The nanobody covered a mostly helical face of its target, a DUF86 domain-containing protein from a marine sediment metagenome. That surface combined hydrophobic side chains with histidines, charged residues and neighboring loops.

Target sequence: MAEQKALQKLLEQLEEHLLTIDQMSFTLEELLSSIDIQHLIERRLQLSIEICIDIASHVAAEKKLPGRERAADVFLLLGKHKIIDEKLAEKLARAVGFRNILIHEYAKINHHLVYHYYEQDLDDLRKFAQQIGNKFL

Starting nanobody: QVQLQESGGGLVQPGGSLRLSCIASGRTSDIYIVGWFRQVPGKERTFVSGILWETDTPYYVNSVKGRFTISRDRAKNTVYLQMNSLKPEDTAVYYCAAYDYRLDKYYWGQGTQVTVSS

The two are predicted to dock like this:
């Protein structure tokens, strides 16, 4: 009851953030030329991936799965225990890598990397939310 | 664990070319990106170019676009940086780096000096 409600709230938060990204519409050229678009999309992607980490950590803790020390490992753990597809788990683990590159100062982000993720890889977060929702709600 | 070894640095005149190589050995299955950073004495390392390990998608900072090309030879497990139209401001120690997304850890090579001077 309380744990299912907490998970539902996290999924709603993820959906809200993904909708804010969906409401953005820009080309690669627009991204490269606007610092405002750069900062906004980078922050929204970072937050969306962080909510996915929170969801995965919540599920792993609820299921009492061991080996949850690193964020990328928590997604692989969910895949190993067939809570999500293993291929999707691998993609989400790599999304942690992308999020960490966004944060690290000396790994200063290339906006082509951001645009590629925005264009090609964002759907992985939606698939994650769908599989978790279908499994537990 | 990943070990990286750079080569190909040297002294060239402005407008010249160099090709840097980075041989990756060890376990590379958890690598997200391999790339090049450069460092001028007294300043922090800065990103130059990278290649996503899964897709071979290349990335460049604006100051090197059109002049530098990153590529990968999967058979040799080697990443190349072809540097054309070199300028004095490209003078730096160039480091190869690999980022392991599971450990959240960068592995660094020893660096190779590139000097662009008349």
């Amino acid at each position: 009851m309380a744990e299912q409600k907490a998970l539902q709230k996290l999924l709603e938060q993820l959906e809200e953030h993904l909708l804010t990204i969906d409401q953005m519409s820009f080309t690669l050229e627009e991204l490269l030329s606007s610092i405002d678009i750069q900062h906004l999309i980078e922050r929204r992607l970072q937050l969306s991936i962080e909510i996915c980490i929170d969801i995965a950590s919540h599920v792993a803790a609820e299921k009492k799965l061991p080996g949850r020390e690193r964020a990328a490992d928590v997604f692989l753990l969910l895949g190993k225990h067939k809570i999500i597809d293993e291929k999707l788990a691998e993609k989400l683990a790599r999304a942690v890598g992308f999020r960490n590159i966004l944060i690290h100062e000396y790994a200063k982000i290339n906006h082509h990397l951001v645009y590629h993720y925005y264009e090609q890889d964002l759907d992985d977060l939606r698939k994650f939310a769908q599989q978790i929702g279908n499994k537990f709600l | 664990q990943v070990q990286l070894q750079e080569s190909g640095g040297g002294l060239v005149q402005p407008g010249g070319s160099l090709r840097l190589s980075c041989i990756a050995s060890g376990r590379t299955s958890d690598i997200y990106i391999v790339g090049w950073f450069r460092q001028v004495p007294g300043k922090e390392r800065t990103f130059v170019s990278g290649i996503l390990w899964e897709t071979d998608t290349p990335y460049y900072v604006n100051s090197v676009k059109g002049r530098f090309t990153i590529s990968r030879d999967r058979a040799k497990n080697t990443v190349y940086l072809q540097m054309n139209s070199l300028k004095p401001e490209d003078t730096a120690v160039y480091y190869c780096a690999a980022y392991d997304y599971r450990l959240d850890k960068y592995y660094w090579g020893q660096g190779t000096q590139v000097t662009v001077s008349s």

Residues are numbered sequentially along each chain, without an antibody numbering scheme. All structures and effects on binding were computed, and none was tested experimentally.

## Variant 1: position 99

Changing Y to F at position 99 in CDR3 was predicted to weaken binding greatly. The tyrosine had packed against target G97 and I101 and hydrogen-bonded to N100. Without its hydroxyl, no reliable pose emerged, suggesting that the starting design depended on that bond.

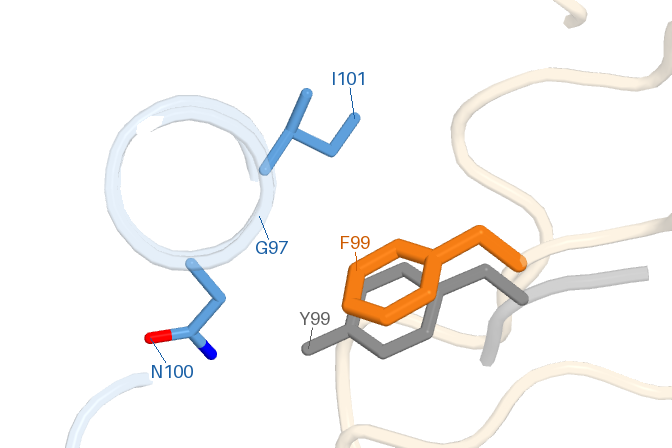
Y to F at position 99 beside target G97, N100 and I101, with the old side chain gray, the new one orange and target residues blue. These views use one predicted model apiece and draw its polar contacts as dashes; the description keeps to bonds found in a majority of the models.

## Variant 2: position 101

Replacing Y with E at position 101 in CDR3 was predicted to weaken binding sharply. The ring had rested on target A93 and R94, and the variant could not be placed confidently. Although glutamate can pair with arginine, it probably could not replace that broad packing surface.

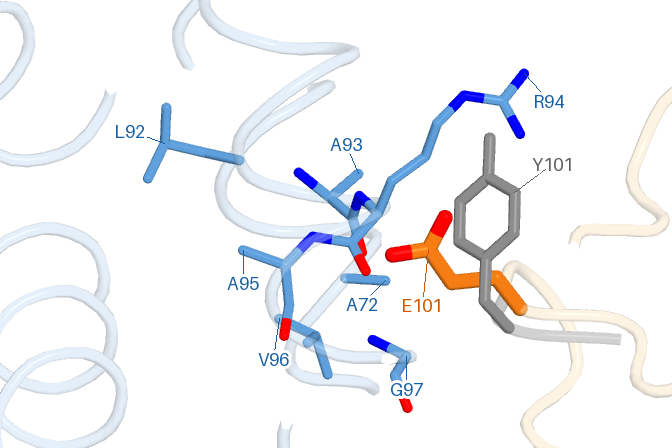
Y to E at position 101, overlaid on the earlier pose near target A93 and R94.

## Variant 3: positions 52, 101, 103 and 104

This variant combined L to W at position 52, Y to K at 101, L to I at 103 and D to T at 104, and was predicted to weaken binding greatly. Previously, binder L52 had touched target L113, Y101 had covered A93 and R94, the L103 backbone had hydrogen-bonded to R70, and D104 had contacted N100 and H104. No dependable pose remained, and no single change could be blamed.

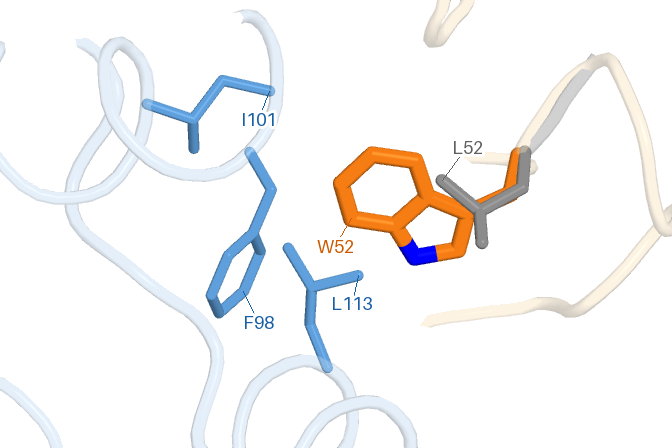
L to W at position 52, overlaid on the earlier pose near target F98, I101 and L113.

## Variant 4: position 59

Changing Y to F at position 59 in CDR2 was predicted to strengthen binding substantially. Tyrosine had packed against target N110, H112 and L113, whereas phenylalanine met H112, L113 and H116. The backbone of binder Y60 also gained a hydrogen bond to target H112. Dropping the hydroxyl may have let the ring settle better along this helix. This became the best design so far.

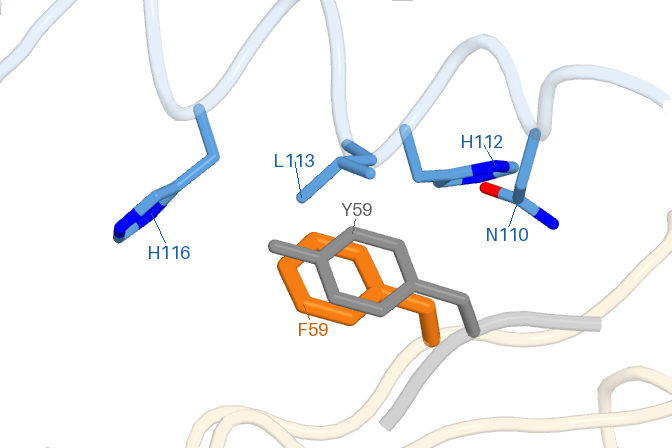
Y to F at position 59 beside target N110, H112, L113 and H116.

## Variant 5: positions 101, 103, 104 and 106

Together, Y to F at position 101, L to E at 103, D to L at 104 and Y to E at 106 were predicted to strengthen binding. Binder F101 kept target A93 and R94 and added A72. E103 formed a salt bridge with target R70, replacing a backbone hydrogen bond. L104 gave up the bond to target H104 but packed on V96 as well as N100, while E106 kept contact with target Y106 and lost A107.

Elsewhere, binder Y32 reached target G97, and binder Y99 lost both its G97 contact and its hydrogen bond to N100. Charge pairing and hydrophobic packing plausibly helped, but their shares could not be separated. All four changes were carried forward.

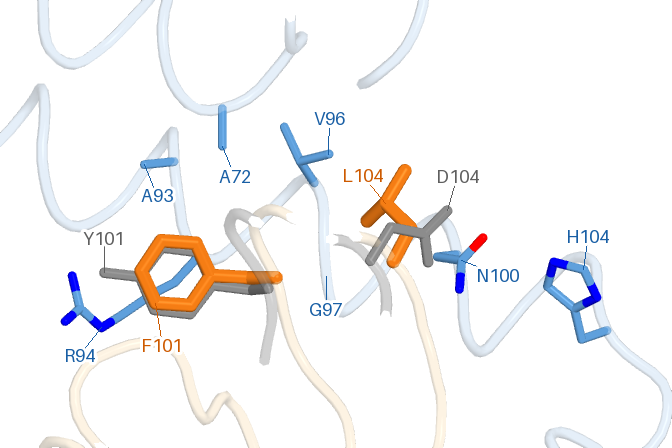
Y to F at position 101 and D to L at 104 near target A72, A93, R94, V96, N100 and H104.

## Variant 6: position 101

Swapping F for R at position 101 was predicted to weaken binding severely. Phenylalanine had lain against target A72, A93 and R94, but arginine yielded no trustworthy pose. A flexible positive side chain probably suited neither the alanines nor the like-charged R94.

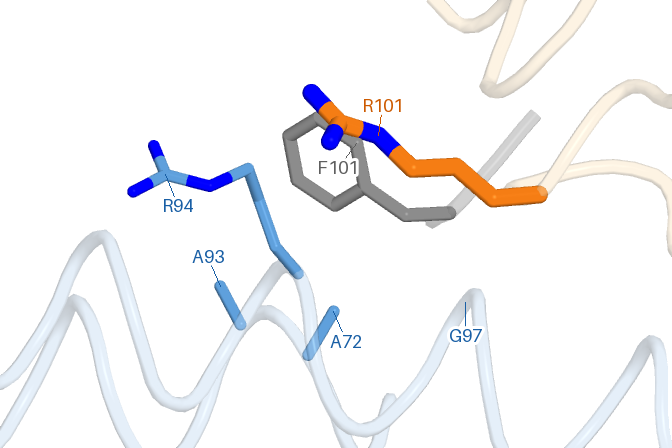
F to R at position 101 beside target A72, A93, R94 and G97.

## Variant 7: position 59

A change from F to K at position 59 was predicted to weaken binding greatly. The ring had spanned target H112, L113 and H116, and with lysine the placement became uncertain. A narrow, charged side chain was presumably a poor substitute for that flat face.

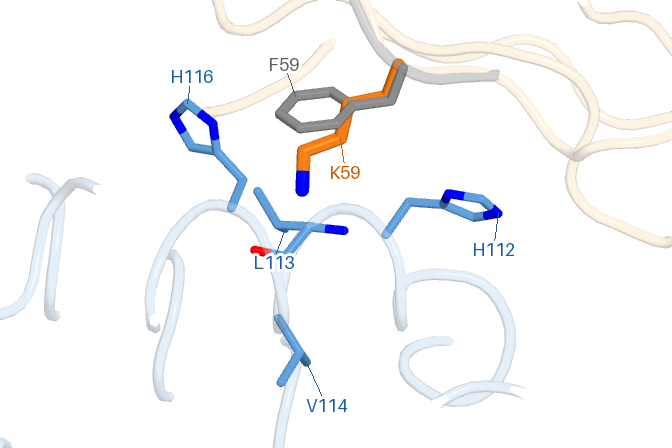
F to K at position 59, overlaid on the earlier pose near target H112, L113 and H116.

## Variant 8: position 32

In CDR1, Y to K at position 32 was predicted to weaken binding sharply. Tyrosine had covered target R94, G97, F98 and I101, and the variant had no convincing pose. Lysine likely sacrificed packing on this largely nonpolar patch while bringing positive charge near R94.

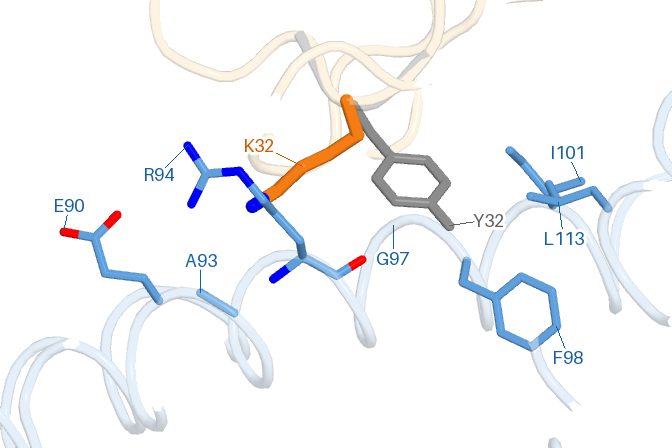
Y to K at position 32, overlaid on the earlier pose near target R94, G97, F98 and I101.

## Variant 9: position 29

Changing S to K at position 29 in CDR1 was predicted to leave binding about the same. Both residues only grazed target R94, so the position probably lay too far out for its charge to matter. The change was not kept.

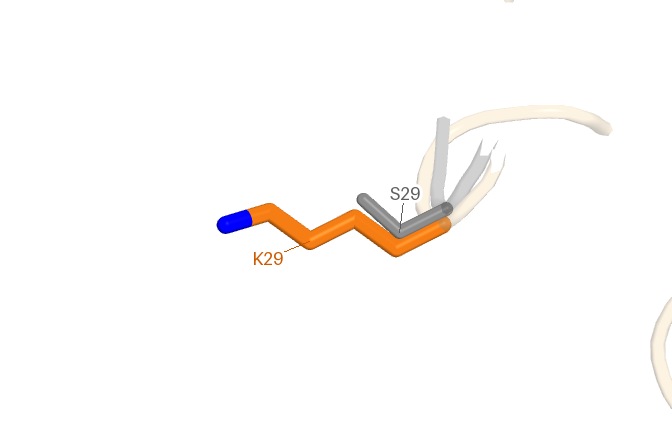
S to K at position 29, with no target residue close enough to be drawn.

## Variant 10: position 101

Going from F to V at position 101 was predicted to weaken binding greatly. No reliable pose replaced the one in which the ring met target A72, A93 and R94. Hydrophobicity alone seemed insufficient, perhaps because valine was too short to span the patch.

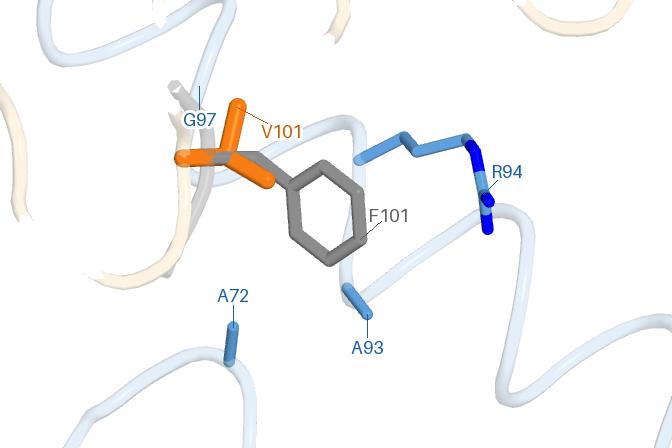
F to V at position 101, overlaid on the earlier pose near target A72, A93 and R94.

## Variant 11: position 99

Made again in the updated design, Y to F at position 99 was predicted to strengthen binding. Tyrosine now packed only on target I101, and phenylalanine contacted target Y106 instead. Binder L52 gained packing on target L113 and E103 on R70, although the Y60 backbone bond to target H112 disappeared.

Unlike in variant 1, the tyrosine had already lost its bond to target N100, so removing the hydroxyl probably cost little. This became the best design so far.

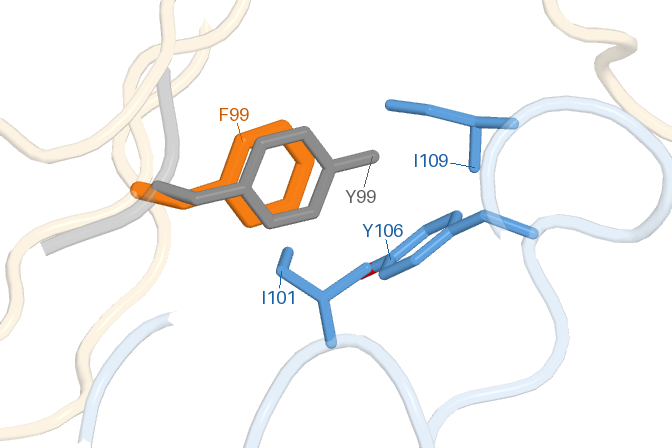
Y to F at position 99 beside target I101, Y106 and I109.

## Variant 12: position 104

Replacing L with Y at position 104 was predicted to weaken binding. Tyrosine kept target N100 and both packed against and hydrogen-bonded to R99, but lost V96. Binder Y60 also regained its bond to target H112, and F101 its contact with A72. These gains left the outcome hard to explain, though leucine's fit against V96 may have mattered more.

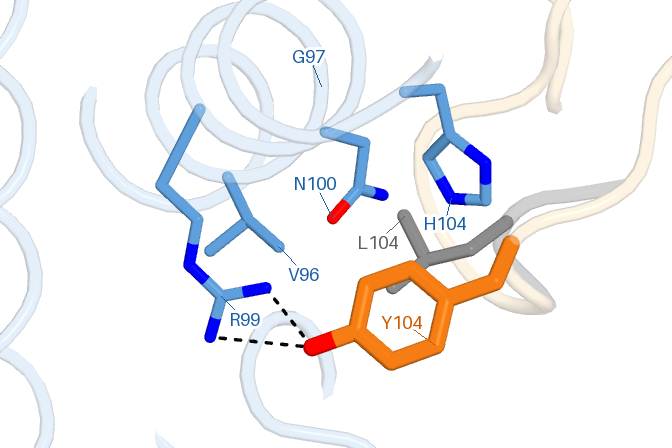
L to Y at position 104 beside target V96, R99 and N100.

## Variant 13: position 34

With V changed to M at position 34 in CDR1, predicted binding was essentially unchanged. Neither residue touched the target consistently. A hydrogen bond appeared between binder N62 and target H112 without evident benefit, and valine stayed.

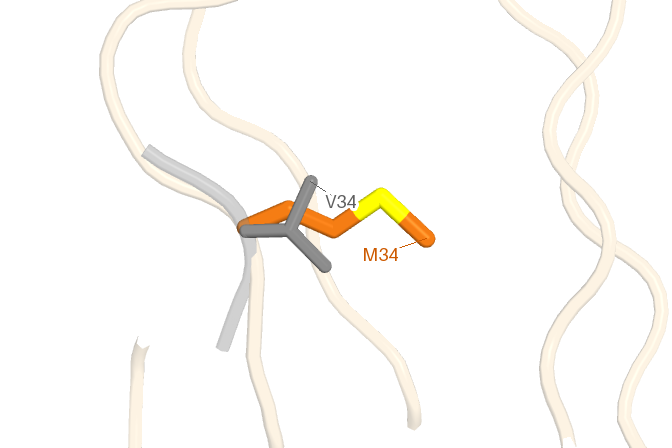
V to M at position 34, with no target residue near enough to be drawn.

## Variant 14: position 59

Changing F to T at position 59 was predicted to weaken binding substantially. Threonine retained target H112 but lost L113 and H116, and the returning backbone bond from binder Y60 to H112 did not compensate. The ring's reach along the helix appeared to be important.

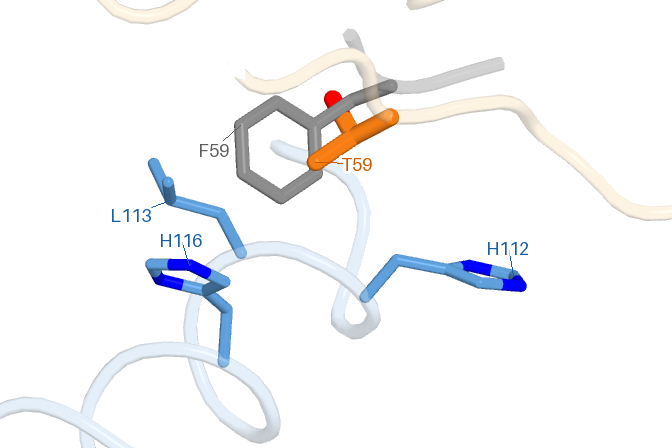
F to T at position 59 beside target H112, L113 and H116.

## Variant 15: positions 99, 102, 103 and 106

The combination of F to S at position 99, R to K at 102, E to Y at 103 and E to N at 106 was predicted to weaken binding. Binder K102 preserved the salt bridge to target D73, while Y103 packed on target R70 without the former charge pairing. Binder S99 and N106 lost their hold on target Y106 and only brushed nearby residues. These losses probably outweighed the restored bond from binder Y60 to target H112, but none was isolated.

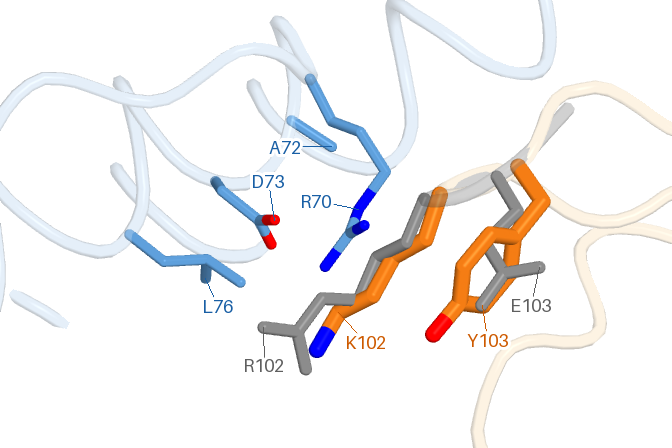
R to K at position 102 and E to Y at 103 near target R70, D73 and L76.

## Variant 16: positions 33, 57, 99 and 106

Changing I to Y at position 33, T to S at 57, F to Y at 99 and E to D at 106 was predicted to weaken binding greatly. Binder Y33 packed on target I101, which isoleucine had only skimmed, and position 57 stayed marginal to target H116. Binder Y99 recovered its original contacts, including the bond to target N100, and D106 formed a salt bridge with target K108, but both left target Y106.

Among other shifts, binder F59 traded target H116 for N110, Y32 traded G97 for L113, and E103 lost packing on R70. The rearrangement may have cost more than the new bonds supplied, though the responsible change remained unclear.

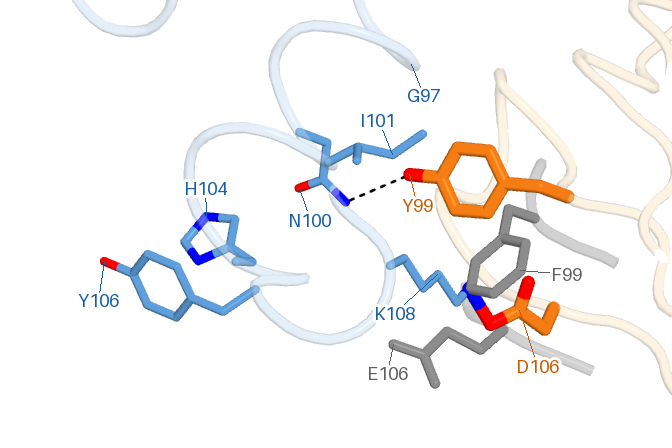
F to Y at position 99 and E to D at 106 near target N100, I101, Y106 and K108.

## Variant 17: position 32

Exchanging Y for W at position 32 was predicted to weaken binding. Tryptophan kept target G97, F98 and I101, but both it and binder E54 lost packing on R94. Binder L52 also left target L113, while N62 gained a bond to H112. The larger ring may have disturbed its neighbors' fit.

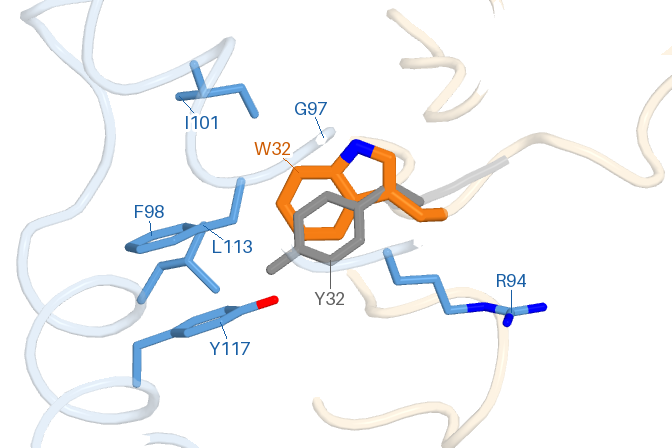
Y to W at position 32 beside target R94, G97, F98 and I101.

## Variant 18: position 101

Changing F to M at position 101 was predicted to weaken binding severely. The nanobody shifted, with methionine leaving target A93 and R94 for F98, L113, H116 and Y117. Binder Y32 moved from target R94, G97 and F98 to H112, L113 and H116. This suggested that the ring at 101 had helped fix the whole orientation.

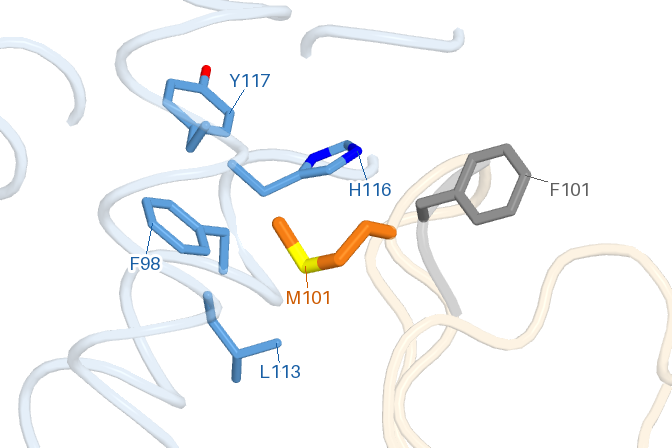
F to M at position 101, with the old binder overlaid on the new pose near target F98, L113, H116 and Y117.

## The best design and what the target favored

Variant 11 was the best overall, with a confidently modeled interface and much stronger predicted binding than the start. It carried Y to F at positions 59, 99 and 101, L to E at 103, D to L at 104 and Y to E at 106.

Final nanobody: QVQLQESGGGLVQPGGSLRLSCIASGRTSDIYIVGWFRQVPGKERTFVSGILWETDTPFYVNSVKGRFTISRDRAKNTVYLQMNSLKPEDTAVYYCAAFDFRELKEYWGQGTQVTVSS

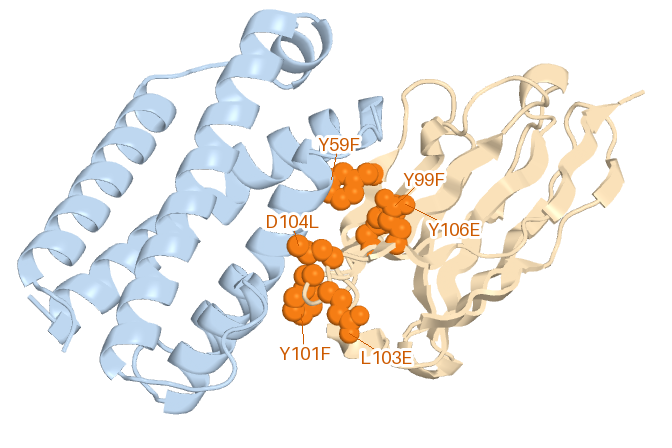
The final complex, with the target pale blue, the binder pale orange and side chains differing from the start as orange spheres.

The predictions favored aromatic rings at three main binder positions: tyrosine at 32 over target R94, G97, F98 and I101, phenylalanine at 59 along H112, L113 and H116, and phenylalanine or tyrosine at 101 on A93 and R94. Phenylalanine at 99, against target Y106, was favored only once tyrosine's bond to N100 had gone.

Around these rings, the preferred design paired binder R102 with target D73, E103 with R70 and E54 with R94. It also placed binder L104 on target V96 and E106 against target Y106, though the individual value of these contacts was less certain. The predictions argued against charged residues at binder positions 32, 59 and 101, nonaromatic replacements at 59 and 101, and bulkier side chains at 32 and 104, and against trading established packing for an extra hydrogen bond.